Replacing residues in a nanobody against an alkylphosphonate utilization protein

The target was an alkylphosphonate utilization protein from Bdellovibrionota. Its site consisted of strands and adjoining loops, mostly in the C-terminal half of the chain, bearing both hydrophobic and charged side chains.

Target sequence: MSEQNHNCPECNSSNTYPDGNMWACPECFHEWNPQAQDNPGDSTSSSESTPAFLDANGVPLSTGDTVATTKDLKMGKDTIKSGTKVKNIRLLDDPVDGHDIACKLPGHGSIYLKCSVVKKLS

Starting nanobody: EVQLVESGGGLVQPGGSLRLSCAASGRSISRLIFGWFRQAPGKGRELVASIFWAVDMDYYPDSVEGRFTISRDNAKRMVYLQMNSLRAEDTAVYYCAAYRGYDDYYYSEYWGQGTQVTVSS

The predicted pose of the binder on its target:
């Protein structure tokens, strides 16, 4: 009986680890998505887990949106206060150190942010 | 550790141009945000340009907009500041700076030693 959620489907190794939306095996280098197991039921049209750019409240974000920071951010000795308005965000498909927003702030310059630390403004 | 070394400062007449260079070395340069700051005598440091290494998006305050241009050469690991139409009030020590965010709330900062720009007739 193989383990349901932990073992590699190719080599049955228990040393598997999560890597983003996938699991990986360091023994045989197999990668799999434990939620996408069957081949005939789901046609593999675009991924079932599109990268979600969700704000701190789970609201979807888009490039060009205006957001507010929800926490203080320290940039060296400077602080960007919670509630700071950020216009014209750019979402990044390839995050930088886990930051998926690139933006510009007057007085602070070019800043990376995470969707999880902002909230969308209407 | 990230290290930054500025060059290209000097004496120039009003209306002249200078190009500052910042050589970046260390690990993970591609994850950094870069900025040029200046500090005039008796004043605090003022941001005059910034750019991401990985994203084509730059920033300028109104005081230098249209006169200063930040750029980068990823292959040479260089960041540049082209300064045109220089004025006496642009006289300052110019610093290259870089920032890296390791978590949601904090950016480490790295600074060069600065290069003097003097605009004088």

Numbering is sequential along each chain and follows no antibody scheme. Nothing was measured; all structures and binding effects were computed. Each trial was built on and compared with the baseline, the best design up to that point.

In trial 1, S50L/Y107Q was predicted to be strongly deleterious. Binder S50 had hydrogen-bonded to target S110, and binder Y107 had rested on target M75. The variant could not be placed reliably, so its contacts were unknown, although a leucine side chain cannot form serine's hydrogen bonds.

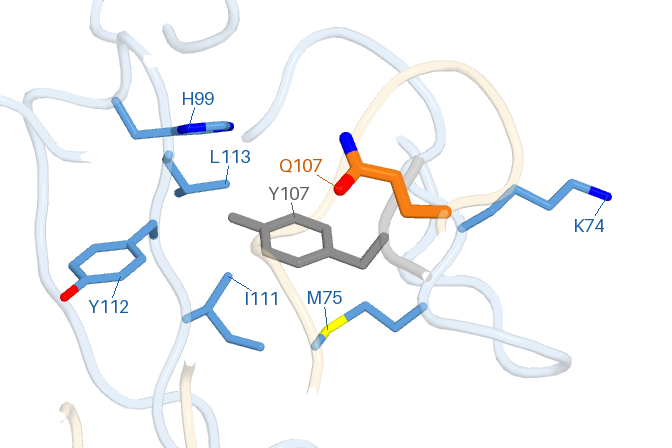
Y107Q, overlaid on the earlier pose near target K74, M75 and H99, with the old side chain gray, the new one orange and target residues blue. Dashes in these pictures mark polar contacts in a single prediction; the discussion ignores those that don't recur across predictions.

In trial 2, G101D/Y106R weakened predicted binding. The new aspartate met target M75, while binder Y99 and Y107 lost that methionine and the pose shifted. Position 106 made no lasting contact before or after, so crowding around M75 was a plausible cause.

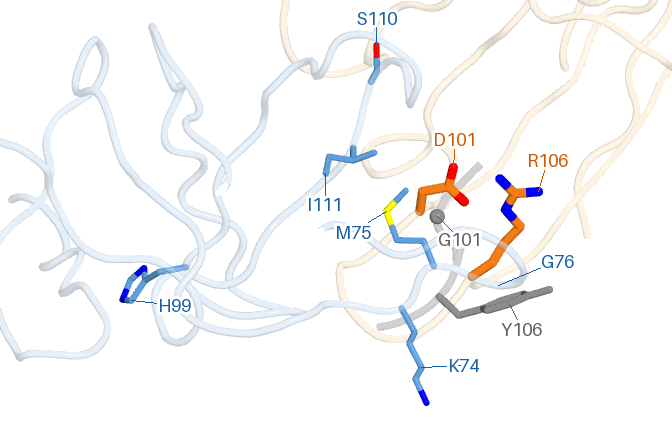
G101D/Y106R beside target K74, M75, G76 and H99.

In trial 3, S28G/F52P came out ahead in the prediction and became the baseline. Proline kept phenylalanine's contacts with target S110 and Y112 but gave up A102 and I111; position 28 had no steady partner. Although binder R31 lost its salt bridge, binder M57 and Y59 gained contacts with target S110, and binder D103 paired with target K114. The smaller ring may have let the loops settle differently.

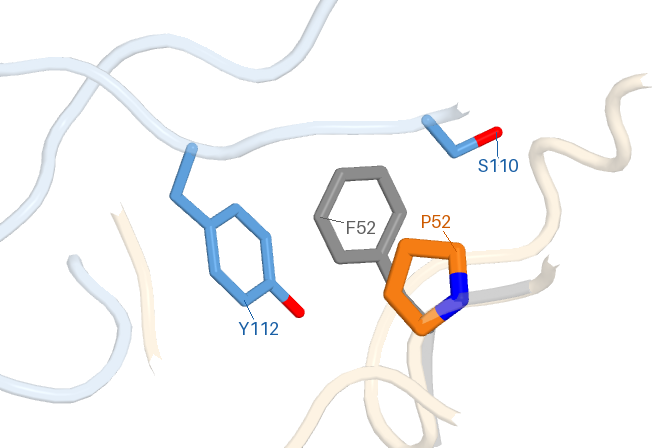
F52P near target S110 and Y112, with the old binder overlaid on the new pose.

In trial 4, Y106N/E109D was predicted to be neutral. Both positions stayed against target G76, and the asparagine added a hydrogen bond to its backbone and a contact with target K74. These additions brought no evident advantage, and the pair was not retained.

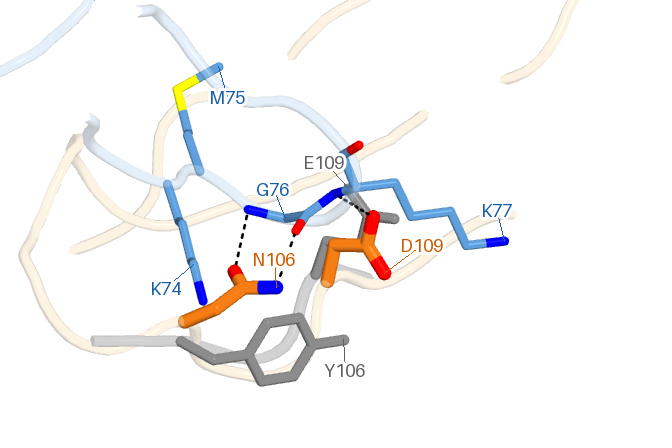
Y106N/E109D along target K74 to K77.

With A54I/V55W in trial 5, predicted affinity decreased. Isoleucine still touched target V96, and tryptophan added target R90 to valine's partners, L92 and Y112. The contacts did not clearly explain the decline.

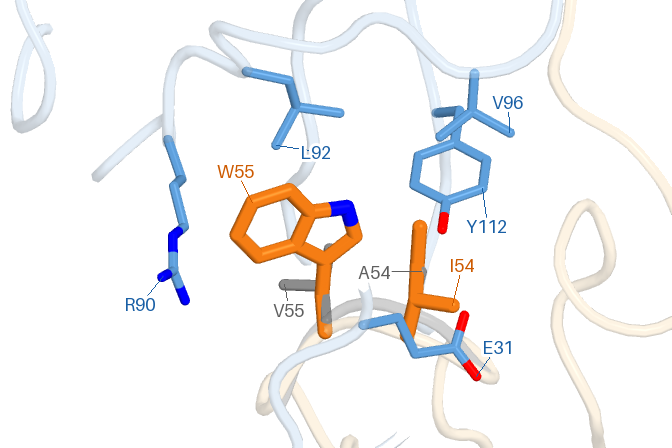
A54I/V55W near target R90, L92, V96 and Y112, with the old binder overlaid on the new pose.

With S108D/E109D in trial 6, predicted affinity increased, and both replacements joined S28G/F52P in the baseline. Binder D109 stayed against target G76 and gained a hydrogen bond to the backbone of K77, while binder L47 and Y106 picked up target H108 and K74, respectively. Position 108 made no stable contact, though its new negative charge may have suited this lysine-rich region.

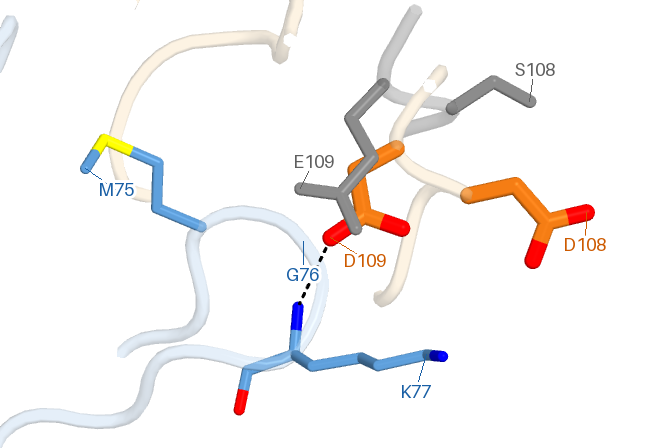
S108D/E109D beside target M75, G76 and K77.

In trial 7, S50N/Y99F came out behind in the prediction. Asparagine preserved the bond to the target S110 backbone, and phenylalanine still lay on target M75. The cost may have arisen elsewhere, since binder D109 lost its bond to target K77 and binder Y59 left target S110.

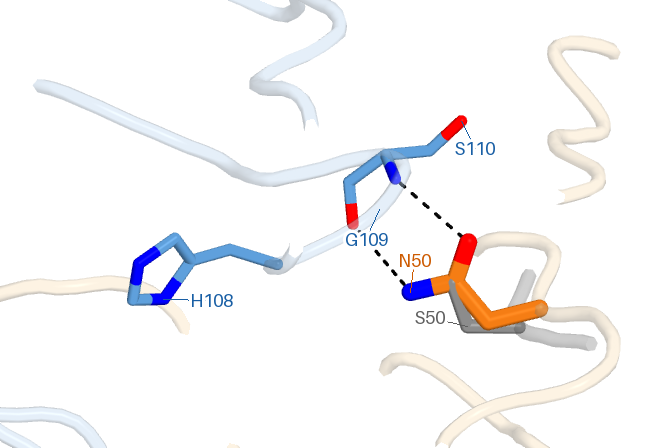
S50N beside target H108, G109 and S110.

In trial 8, W53S/M57N made predicted binding much weaker. Methionine had spanned target R90, A102, C103 and K104, whereas the shorter, polar asparagine packed only against K104. Binder A54 and V55 also lost hydrophobic contacts. Serine's new hydrogen bonds to target Y112 apparently could not compensate.

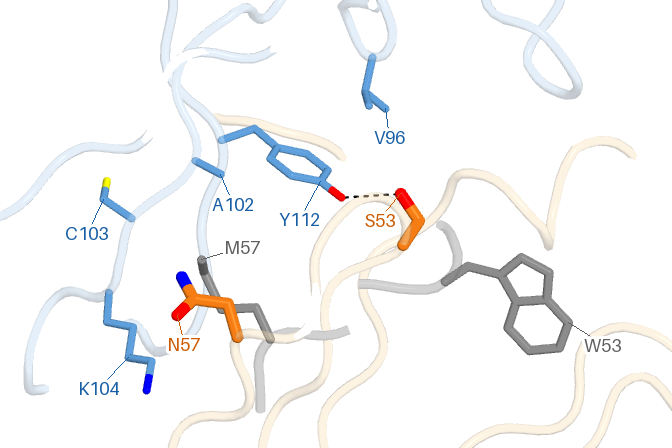
W53S/M57N near target A102, C103, K104 and Y112, with the old binder overlaid on the new pose.

In trial 9, Y59Q/Y102N sharply decreased predicted affinity. In the baseline, binder Y102 lay among target L73, M75, I80, I111 and L113 and hydrogen-bonded to D78 and H108, an environment suited to an aromatic ring with a polar tip. Asparagine touched only target H99 and Y112. Glutamine at 59 meanwhile lost target P106, G107 and S110, so either replacement could have been costly.

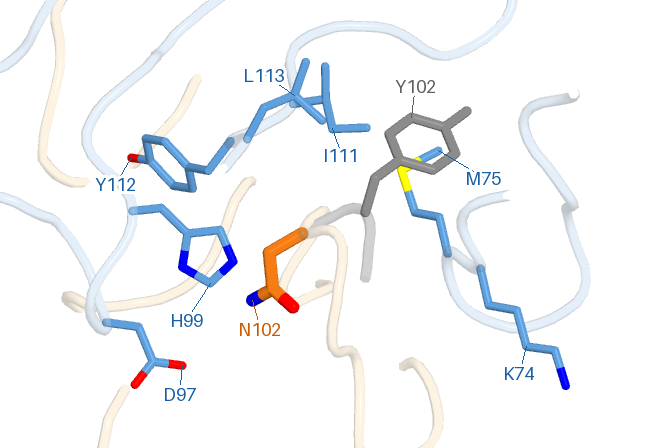
Y102N among target M75, H99, I111, Y112 and L113.

In trial 10, R31T/D109E was predicted to be deleterious. Threonine still touched target D97, and glutamate kept the contacts with target G76 and K77. Any explanation was indirect: binder A54 lost target V96, and binder Y106 lost target K74.

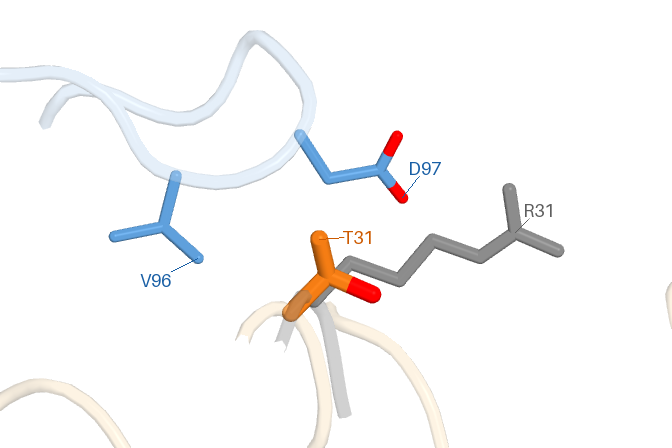
R31T beside target V96 and D97.

In trial 11, A54W/G101Y fell far behind in the prediction. Tryptophan lost alanine's contact with target V96. Where glycine had only grazed the surface, tyrosine engaged target V96, D97, H99 and Y112, but binder R100 lost its salt bridge to D97 and binder Y102 its backbone bond to H99. The added bulk seemed to displace useful interactions.

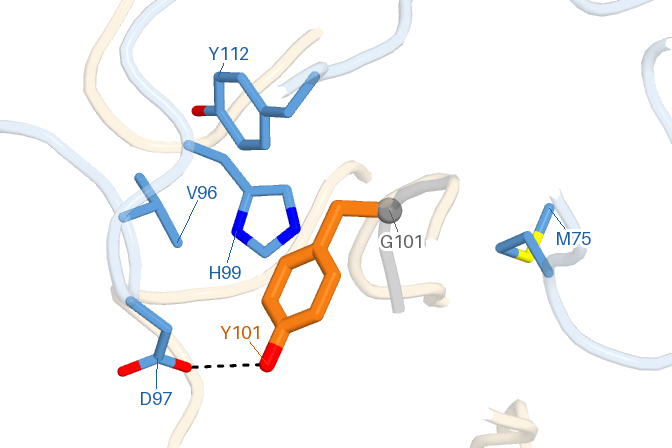
G101Y among target V96, D97, H99 and Y112.

In trial 12, S50R/D103G gave far weaker predicted binding. Serine had bonded to the target S110 backbone, while aspartate had made a backbone bond with target K74 and a salt bridge with K114. Glycine cannot form that bridge, and arginine may have been too large, but no dependable pose emerged to show what happened.

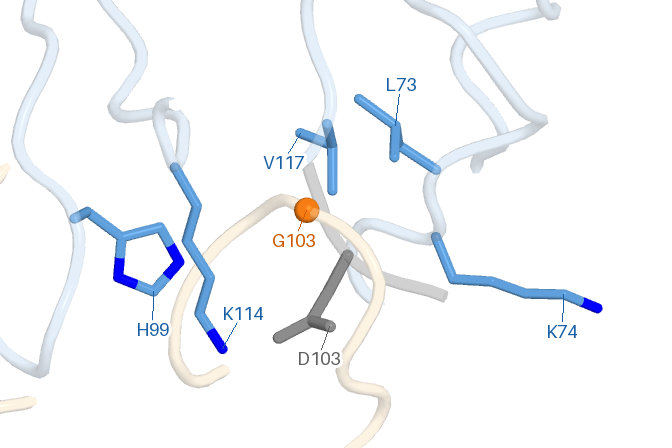
D103G near target L73, K74 and K114.

In trial 13, R27P/S50D lowered predicted affinity. Proline reached target Y17, and aspartate added contacts with target G109 and S110. However, binder M57 lost its backbone bond to S110 and binder L47 left target H108, suggesting that the gains came at their neighbors' expense.

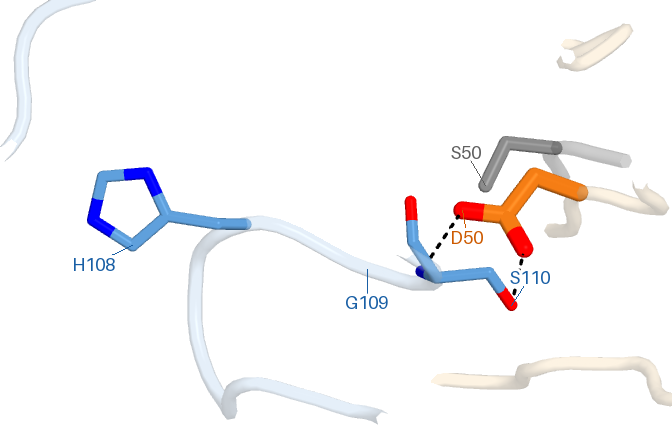
S50D beside target H108, G109 and S110.

In trial 14, V55W/R100L was predicted to be highly deleterious. Tryptophan again reached target R90, but leucine only brushed target D97, where arginine had formed a salt bridge. The steeper fall than in trial 5 pointed to the lost charge pair, although the baselines and accompanying replacements differed.

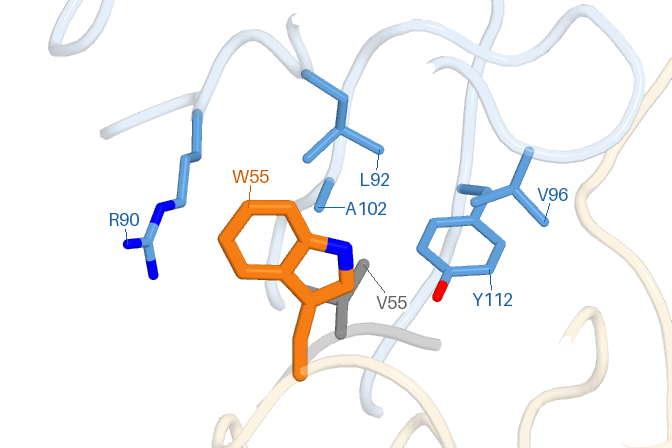
V55W near target R90, L92 and Y112.

In trial 15, Y59F/G101A greatly weakened predicted binding. Phenylalanine kept the ring's packing but lacked the hydroxyl that had bonded to the target G107 backbone. Alanine pressed on target H99 and Y112, and neighboring binder Y102 lost its backbone pairing with Y112. Either the missing hydroxyl or the added methyl could have been responsible.

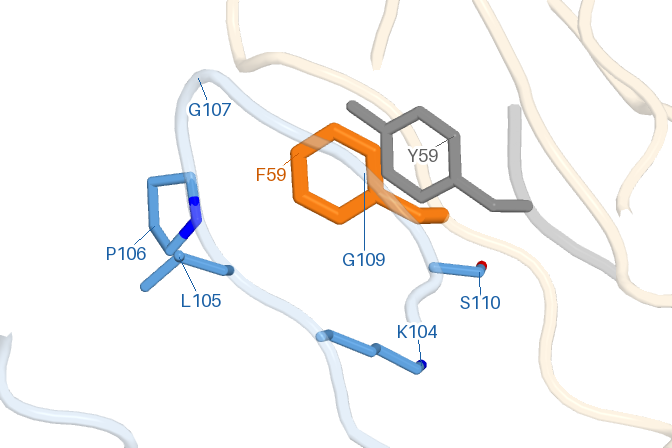
Y59F beside target K104, P106, G107 and G109.

In trial 16, R31Y/A54F came out behind in the prediction. Tyrosine maintained the contact with target D97, but phenylalanine left target V96 and scarcely reached Y112. As with tryptophan earlier, an aromatic ring seemed a poor fit at binder position 54.

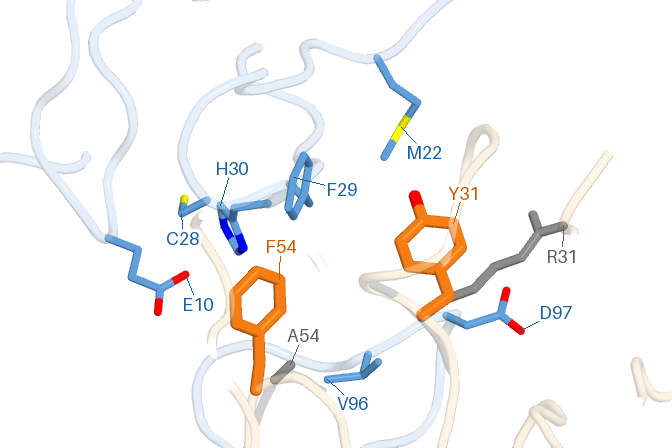
R31Y/A54F with target F29, V96 and D97.

In trial 17, Y99F/Y106D decreased predicted affinity. Phenylalanine stayed on target M75, while aspartate kept target K74 but lost G76. Binder D109 lost its bond to target K77, as in trial 7, which also contained Y99F, hinting at an indirect role for that tyrosine's hydroxyl.

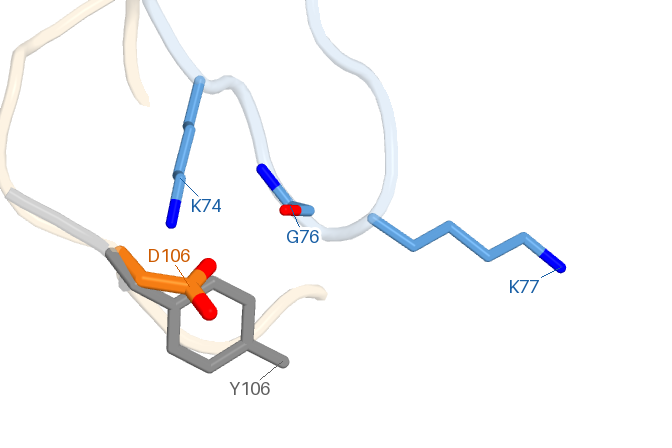
Y106D beside target K74, G76 and K77.

In trial 18, G26I/G101V gave weaker predicted binding. Isoleucine found no lasting partner. Valine packed on target M75, while binder Y102 lost both that residue and target L73, again suggesting that a side chain at 101 disturbed its neighbors.

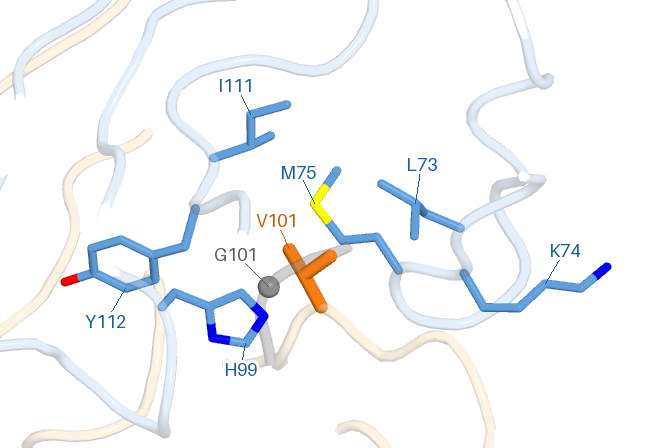
G101V near target L73, M75 and H99.

The best design overall was the baseline from trial 6, carrying S28G/F52P/S108D/E109D. It came out far ahead of the start in the prediction, with a confidently modelled interface.

Final nanobody: EVQLVESGGGLVQPGGSLRLSCAASGRGISRLIFGWFRQAPGKGRELVASIPWAVDMDYYPDSVEGRFTISRDNAKRMVYLQMNSLRAEDTAVYYCAAYRGYDDYYYDDYWGQGTQVTVSS

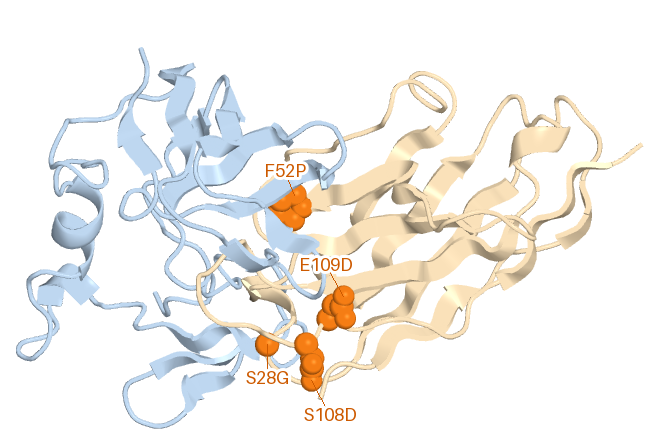
The final complex, with the target pale blue, the binder pale orange and side chains differing from the start as orange spheres.

Because replacements came in pairs, preferences at single positions remained inferences. In CDR3, the predictions favored tyrosine at 102 in the target's hydrophobic pocket, glycine at 101 to leave it room, and complementary charges: binder R100, D103 and D104 against target D97, K114 and K71, respectively. They also favored tyrosines at 99 and 106 and aspartates at 108 and 109, in the stretch facing target K74 to K77.

In CDR2, the predictions favored compact S50, P52, A54 and V55, a long nonpolar M57 across target A102 to K104, and Y59 with its hydroxyl reaching target G107. They disfavored designs that enlarged binder positions 50, 54, 55 or 101, put small polar residues at 57, 59 or 102, or removed the salt bridges at 100 and 103, even when new contacts appeared in exchange.